An oily patch beside an exposed β-strand edge poses two chemical problems at once. A binder has to cover the patch with nonpolar side chains while lining up its backbone to hydrogen-bond with the strand. This site on bacterial aspartate kinase offers just that combination. All structures and binding outcomes here come from computational prediction, and none has been measured.

The target sequence, possibly a single domain of the enzyme: MKTITTCVHDIIRHQPFLDDAIARDIVNFSGLAEDLRPEVEKEMRKPVKVGSIIMALRRYAPKRTKINMNSLRELGDIIVRSGITEYTFLNSKTIIANKSRLLDAVKDQTGVYLNYSSNYQESNILVSSSLTNLVEDYFKNEVRVTIKEDLSSITIALPKNSSQSVGLYFYIFKLLAYEGIPVFEMISTSNYFALFLEREYVNKAFLLLNEIKTN

The starting design, a 64-residue minibinder: RRFVLRSTDADSALAEIRKKKKELREEGDPESRKLEIFLEAVEAYILALRELGGEPEPFSIFYN

Predicted complex (target, then binder):
Amino acid sequence: MKTITTCVHDIIRHQPFLDDAIARDIVNFSGLAEDLRPEVEKEMRKPVKVGSIIMALRRYAPKRTKINMNSLRELGDIIVRSGITEYTFLNSKTIIANKSRLLDAVKDQTGVYLNYSSNYQESNILVSSSLTNLVEDYFKNEVRVTIKEDLSSITIALPKNSSQSVGLYFYIFKLLAYEGIPVFEMISTSNYFALFLEREYVNKAFLLLNEIKTN
Amino acid sequence: RRFVLRSTDADSALAEIRKKKKELREEGDPESRKLEIFLEAVEAYILALRELGGEPEPFSIFYN
């Protein structure tokens, strides 16, 4: 390592949106080279000419395939649901039993949302806020790590052609990142993609996503 | 392919995402490739927030 070229290429590879912009041939290399120069000089521990960085950029071969924008118009319905509370509990010997109680208590209710997931340390519950009393009662002896109230979900039906969903995630997350929209949960299945956001961001996120679908 | 992550900070999330992507690349099947691409998009989201001067809030991923 220690060439200007390898230094520049490593920086680009760790910035996926920049890699994509280069692949789309929309980057002003002179401007980018000036922007990168301080970091390159820090890594190389010597002064570096902007021209050397420009040459390294011209030699860069992007790894990303171009996003097929036509597939984005094939998005299915976008559904917003408000009034969601997120709980995170430490796993315990009783957590599965309490999950089962909760599922049984709500199994016949319509119009409510419930999602349970876990890893080896924690269990996460996303639930309609109308059910918070049940959760807090059934899990009263569990250790609660966090609670996040007043979330909304945006659920997007995914295109049936699975190869076309590749560009969808990248484009959606790019929009969310550039708008500075925090995401608390990301759920992806073969049928849908769901984002859980604070109430204040949900309208902006919906408008951005709906513009993709209609335009 | 199933993947679950609970992030407390961006650096640990990125490390876990990058480790999982490497495993998926070695497997090479189409379902592993789909998850790899999803994780690339999440990684890009985290990095873009930091580039713009922010940090992601603690978050969870549930992919199935």

The binder's second helix lies across the patch, which includes target Pro16, Phe17, Tyr169, Phe170 and Phe173. Its second strand pairs with the target's edge from Phe184 to Ser188. Each candidate adds one script-chosen mutation to the incumbent, the best design so far.

## Candidate 1: position 6

Problem: What happens on changing arginine 6 to tyrosine in the binder's first strand?

Solution: Computed binding holds about level, and the incumbent stays. Arg6 only grazes target Glu122, whereas tyrosine rests against it and its neighbours and hydrogen-bonds to the backbone of target Ser117 and Ser118. The extra contacts bring no evident benefit.

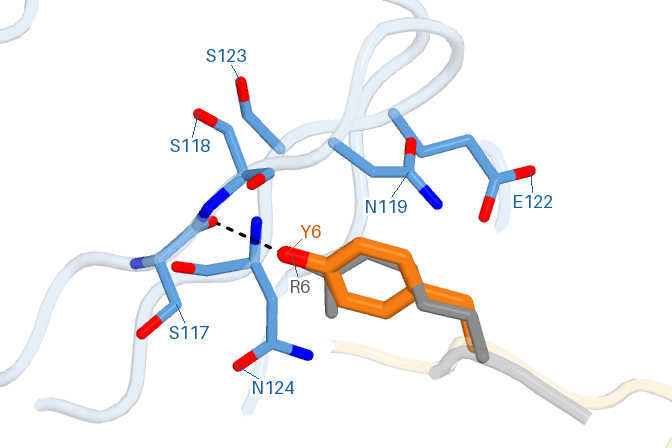
Arginine 6 (gray) to tyrosine (orange), with target residues including Ser117, Ser118 and Glu122 in blue. In every panel, a dashed line is a polar contact in that particular model; the text counts only contacts that most of the models share.

## Candidate 2: position 45

Problem: In the second helix, what comes of mutating tyrosine 45 to methionine?

Solution: The candidate is predicted to bind more weakly, so Tyr45 stays. Tyrosine touches target Phe173, Leu176, Ala177, Val183 and Met186 and hydrogen-bonds to the backbone of Ile181 and Val183. Methionine retains only Phe173, probably because it has neither the broad ring nor the hydroxyl.

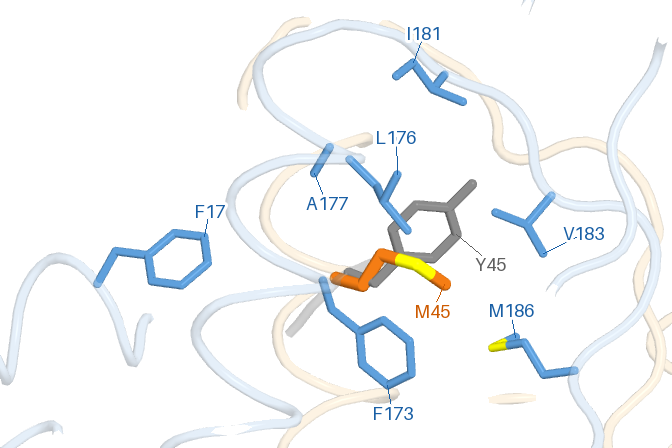
Tyrosine 45 to methionine, with target Phe173, Ala177, Ile181 and Val183.

## Candidate 3: position 59

Problem: How does the second strand respond to changing phenylalanine 59 to methionine?

Solution: Computed binding goes down, and the mutation is dropped. Phe59 spans target Phe184 and Met186, but methionine reaches only Phe184. Binder Val42 and Tyr45 also lose touch with target Met186, suggesting that the ring helps organize this nonpolar cluster.

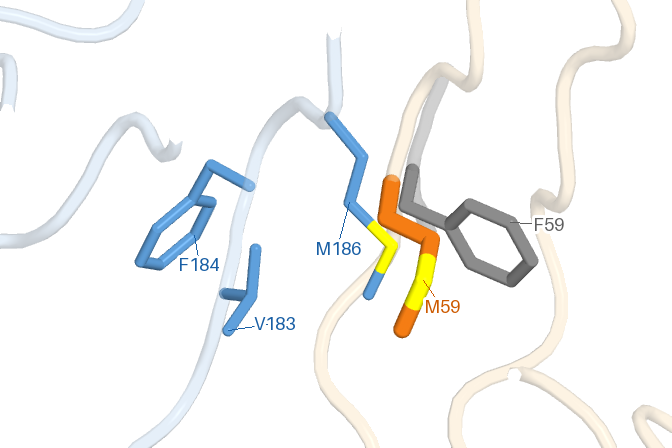
Phenylalanine 59 to methionine, beside target Val183, Phe184 and Met186.

## Candidate 4: position 62

Problem: Farther along that strand, what about phenylalanine 62 to valine?

Solution: Predicted binding barely moves, leaving the incumbent in place. Valine gives up target Asn124 and Glu185 but still touches Ser117 and Ile187, and the backbone hydrogen bonds to Met186 and Ser188 survive. Strand pairing, which suits valine, seems to matter more here than the ring.

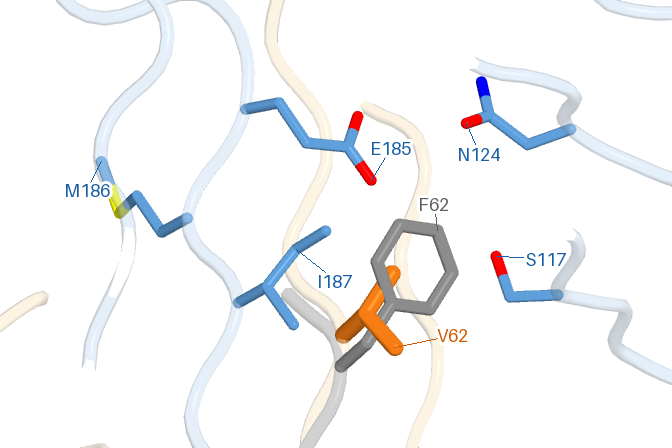
Phenylalanine 62 to valine, with target Ser117, Asn124, Glu185 and Ile187.

## Candidate 5: position 42

Problem: What follows from changing valine 42 to alanine in the second helix?

Solution: Computed binding falls sharply, and Val42 is kept. Valine nestles against target Phe173 and Met186, while the alanine variant cannot be placed reliably on the target. Removing two methyl groups plausibly leaves a gap in the oily centre of the interface.

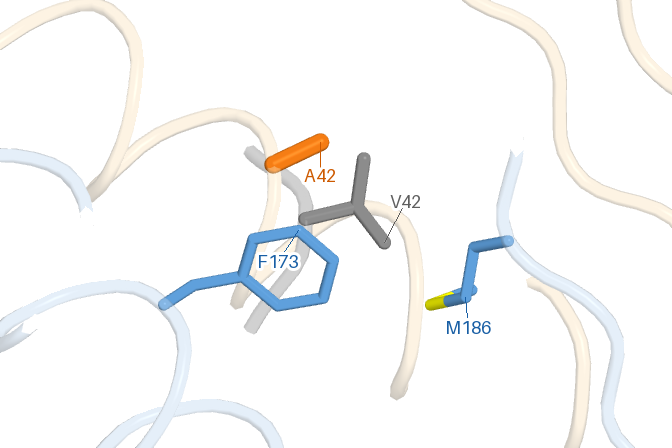
Valine 42 to alanine, with target Phe173 and Met186.

## Candidate 6: position 38

Problem: One helical turn earlier, what does phenylalanine 38 to aspartate do?

Solution: Weaker binding is predicted, so the incumbent stands. Phe38 sits among target Tyr169, Phe173, Ser188 and Phe193. With aspartate the binder's position becomes uncertain, likely because burying a charge among those rings means shedding water with little in return.

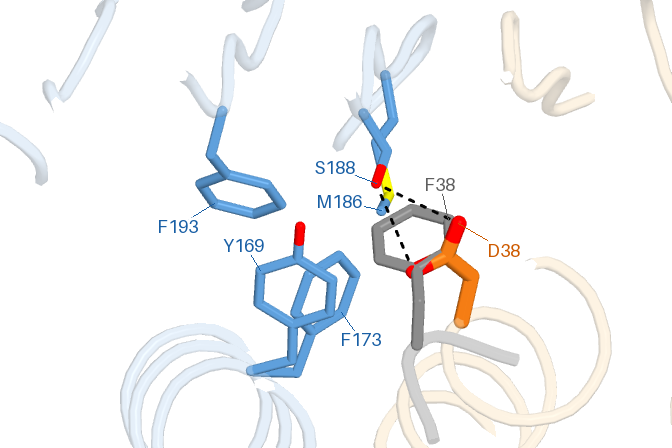
Phenylalanine 38 to aspartate, with target Tyr169, Phe173 and Phe193.

## Candidate 7: position 60

Problem: How does serine 60 to asparagine fare in the second strand?

Solution: This candidate is predicted to bind far more weakly and is set aside. Ser60 makes backbone hydrogen bonds with target Phe184 and Met186, and the variant yields no dependable arrangement. Asparagine could make the same bonds, so contacts alone don't explain the loss; its greater size or lower strand preference may disturb the pairing.

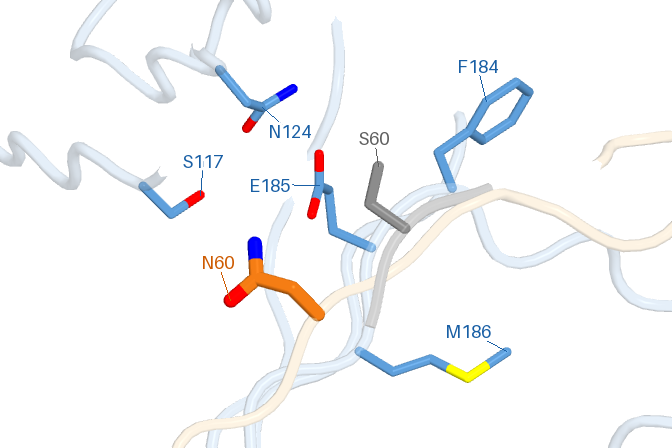
Serine 60 to asparagine, overlaid on the earlier design's pose, with target Phe184, Glu185 and Met186.

## Candidate 8: position 54

Problem: In the loop after the second helix, what is the effect of glycine 54 to valine?

Solution: Computed binding goes up, and Val54 joins the incumbent. Neither residue makes lasting contact with the target in this comparison, so the interface offers no direct explanation. Valine may restrict the loop that connects the binding helix to the binding strand.

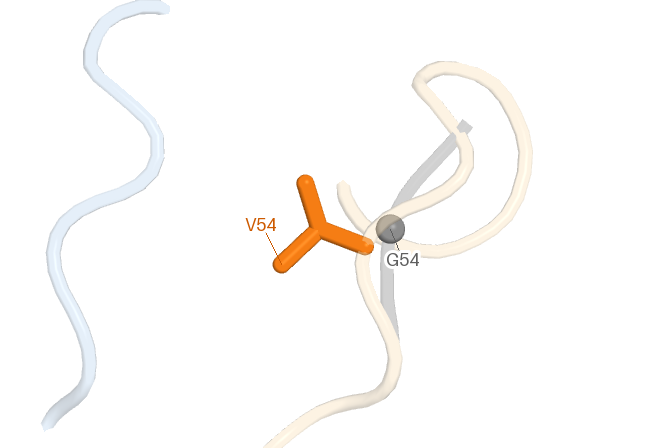
Glycine 54 to valine, with no target residue near enough to show.

## Candidate 9: position 63

Problem: At the end of the second strand, what results from tyrosine 63 to isoleucine?

Solution: Predicted binding drops steeply, so Tyr63 remains. Tyrosine leans on target Ser188, which isoleucine scarcely reaches. Binder Glu57 and Phe59 also lose target Pro182 and Met186, respectively, hinting that the branched replacement unsettles the strand and its preceding loop.

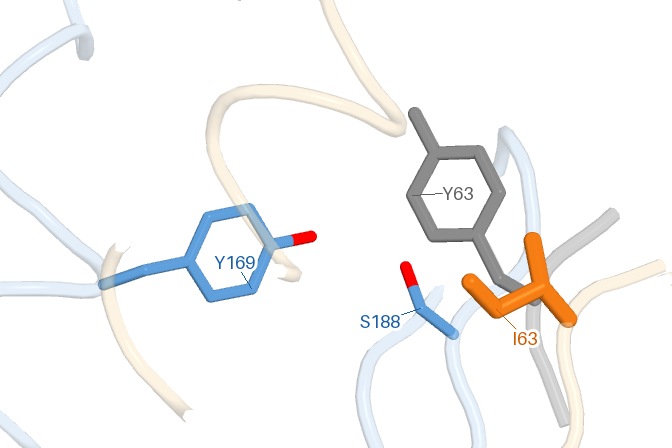
Tyrosine 63 to isoleucine, near target Tyr169 and Ser188.

## Candidate 10: position 42

Problem: Back in the second helix, what about valine 42 to phenylalanine?

Solution: Computed binding goes down, and valine stays. The ring still meets target Phe173 and Met186, but binder Phe38, Ala44 and Tyr45 lose target Ser188, Phe170 and Val183, respectively. Together with the alanine result, this suggests a space that alanine underfills and phenylalanine crowds.

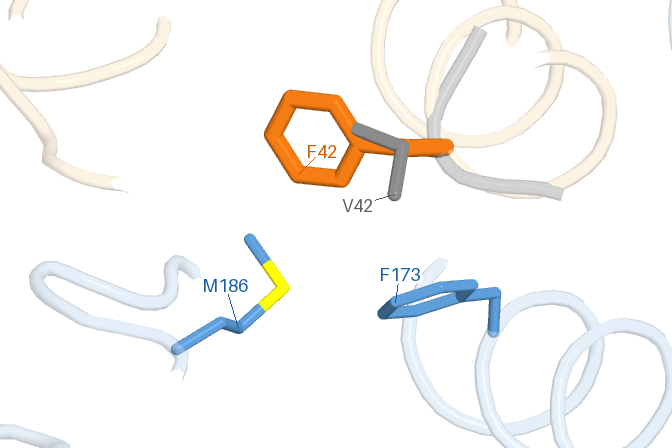
Valine 42 to phenylalanine, with target Phe173 and Met186.

## Candidate 11: position 44

Problem: On the same helix, what comes of mutating alanine 44 to tryptophan?

Solution: The candidate is predicted to bind much more tightly and becomes the incumbent. Alanine touches target Pro16, Phe17 and Phe170. Tryptophan keeps these, extends to Lys174, Ala177 and Tyr178, and can hydrogen-bond to Asp19 and the Pro16 backbone. Its indole appears to fill unused room between target helices while offering an NH to polar partners.

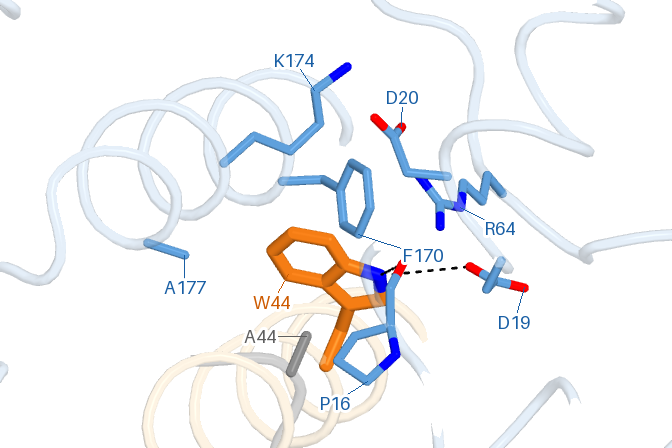
Alanine 44 to tryptophan, with target Pro16, Asp19, Phe170 and Lys174.

## Candidate 12: position 47

Problem: A turn farther along, what does leucine 47 to alanine change?

Solution: Computed binding is essentially unchanged, and the incumbent keeps Leu47. Both side chains lie against target Pro16, so a methyl group seems enough for this contact.

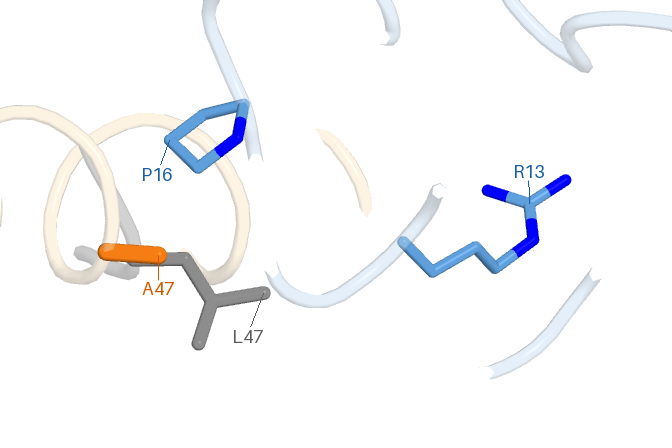
Leucine 47 to alanine, beside target Arg13 and Pro16.

## Candidate 13: position 63

Problem: How does the second strand take tyrosine 63 to phenylalanine?

Solution: The two designs are predicted to bind about equally, so tyrosine stays. Phenylalanine preserves the contact with target Ser188 and adds Tyr169. Given the isoleucine result, the flat aromatic ring looks important and the hydroxyl dispensable.

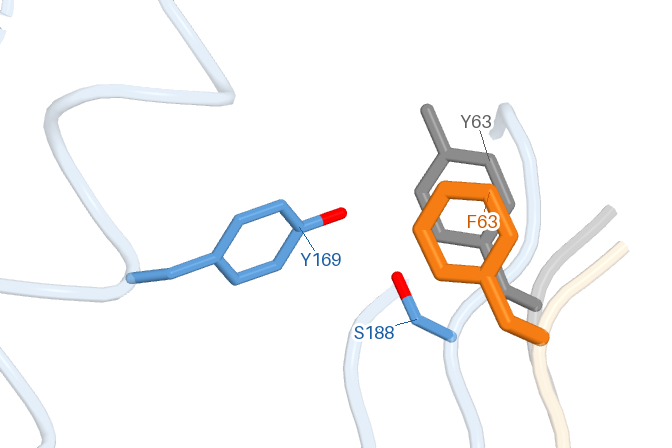
Tyrosine 63 to phenylalanine, near target Tyr169 and Ser188.

## Candidate 14: position 18

Problem: In the first helix, what follows from arginine 18 to glutamine?

Solution: Computed binding stays roughly where it is, and the mutation is not kept. Arg18 merely brushes target His14, and glutamine finds no consistent partner. There is apparently little to lose at this fringe of the interface.

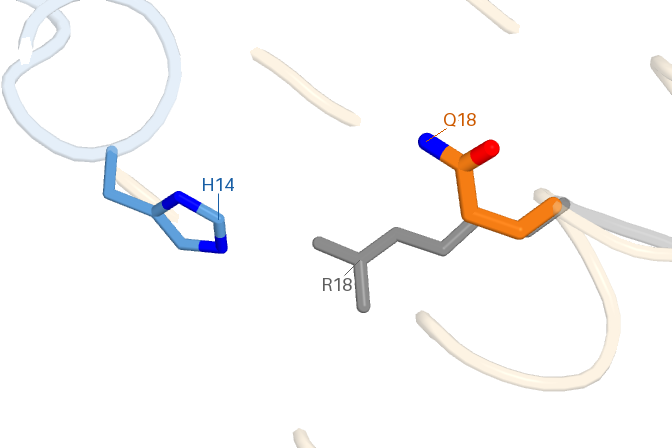
Arginine 18 to glutamine, with target His14.

## Candidate 15: position 44

Problem: What happens in the second helix on changing tryptophan 44 to tyrosine?

Solution: Predicted binding weakens, so Trp44 is retained. Tyrosine still touches target Pro16, Phe170 and Lys174 and picks up Arg64. It loses target Phe17, Ala177 and Tyr178, along with the hydrogen bonds to Pro16 and Asp19. The indole's larger surface and the placement of its NH probably suit this hollow better.

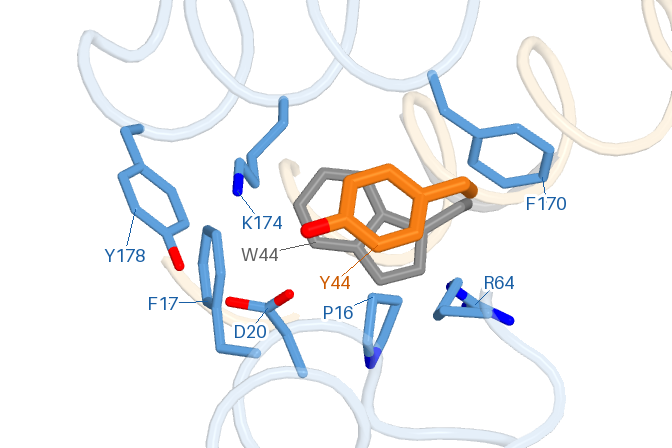
Tryptophan 44 to tyrosine, with target Pro16, Arg64, Phe170 and Lys174.

## Candidate 16: position 58

Problem: In the loop just before the second strand, what does proline 58 to asparagine do?

Solution: Tighter binding is predicted, and Asn58 is carried forward. Proline only skims target Phe184, whereas asparagine settles against it and hydrogen-bonds to its backbone. Binder Glu57 gains a salt bridge to target Lys148, although binder Ser60 loses its backbone bond to Phe184. Proline cannot donate a hydrogen bond, so asparagine may be the better partner for a strand edge.

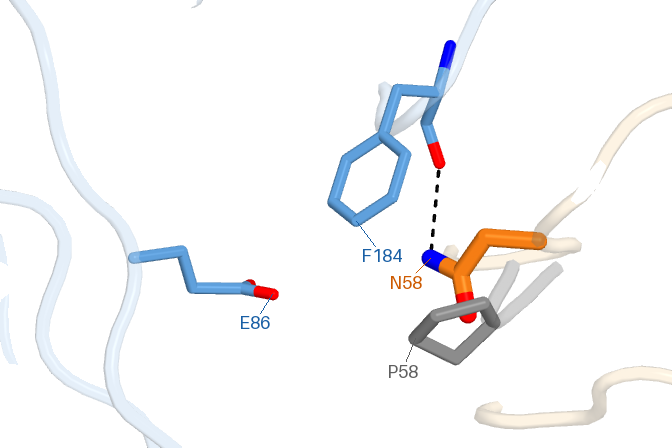
Proline 58 to asparagine, with target Glu86 and Phe184.

## Candidate 17: position 52

Problem: Near the end of the second helix, how does leucine 52 to methionine fare?

Solution: There is no appreciable shift in computed binding, and the incumbent stands. Either residue rests on target Phe17, which seems to accept both of these similarly sized nonpolar chains.

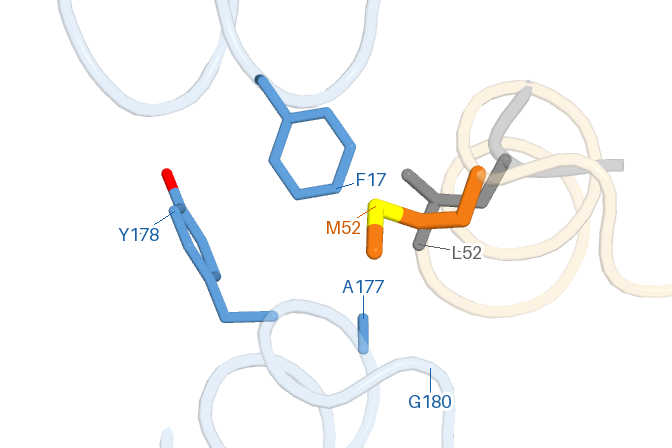
Leucine 52 to methionine, with target Phe17, Tyr178 and Gly180.

## Candidate 18: position 6

Problem: In the first strand, what results from arginine 6 to threonine?

Solution: Predicted binding is about the same, so Arg6 stays. In this incumbent, arginine forms salt bridges with target Glu86 and Glu185 and a hydrogen bond with Asn124. Threonine instead hydrogen-bonds to target Asn119 and Glu122. As with tyrosine, this polar surface seems to trade one set of partners for another at little cost.

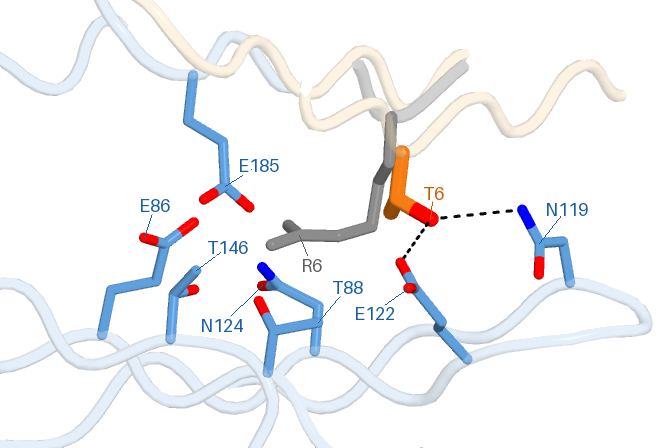
Arginine 6 to threonine, with target Glu86, Asn119, Glu122 and Glu185.

## What the target wants

The best design combines glycine 54 to valine, alanine 44 to tryptophan and proline 58 to asparagine, and is predicted to bind far more tightly than the starting design.

Its sequence: RRFVLRSTDADSALAEIRKKKKELREEGDPESRKLEIFLEAVEWYILALRELGVEPENFSIFYN

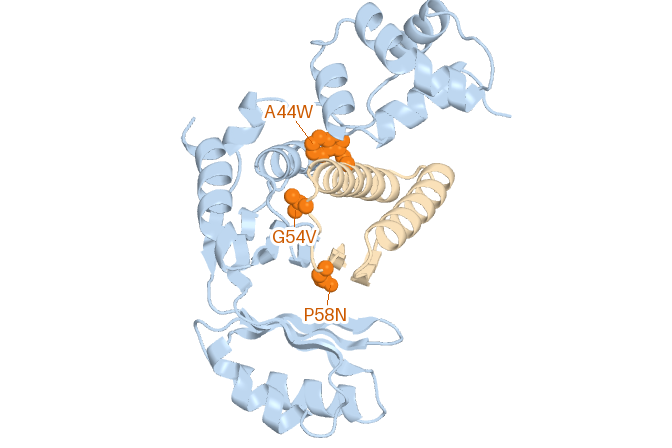
The final complex, with the target pale blue, the binder pale orange, and the side chains of binder Trp44, Val54 and Asn58 as orange spheres.

The predictions favor a binder helix whose side chains closely match the oily patch. That means a nonpolar ring at position 38, a valine-sized group at 42 and tryptophan at 44, reaching between target Pro16 and Phe170. At 45 they favor tyrosine, which both covers nonpolar surface and hydrogen-bonds to the target backbone.

Along the strand edge, they favor intact backbone pairing, supported by binder Asn58, Phe59, a small Ser60 and an aromatic ring at 63, with valine preferred over glycine at 54 in the connecting loop. Binder positions 6, 18, 47, 52 and 62 tolerate the substitutions tried, even when their contacts change.

For predicted binding, the changes to avoid are a negative charge at 38, shrinking or enlarging 42, a smaller side chain at 44, asparagine at 60, and nonaromatic replacements for the rings at 45, 59 and 63.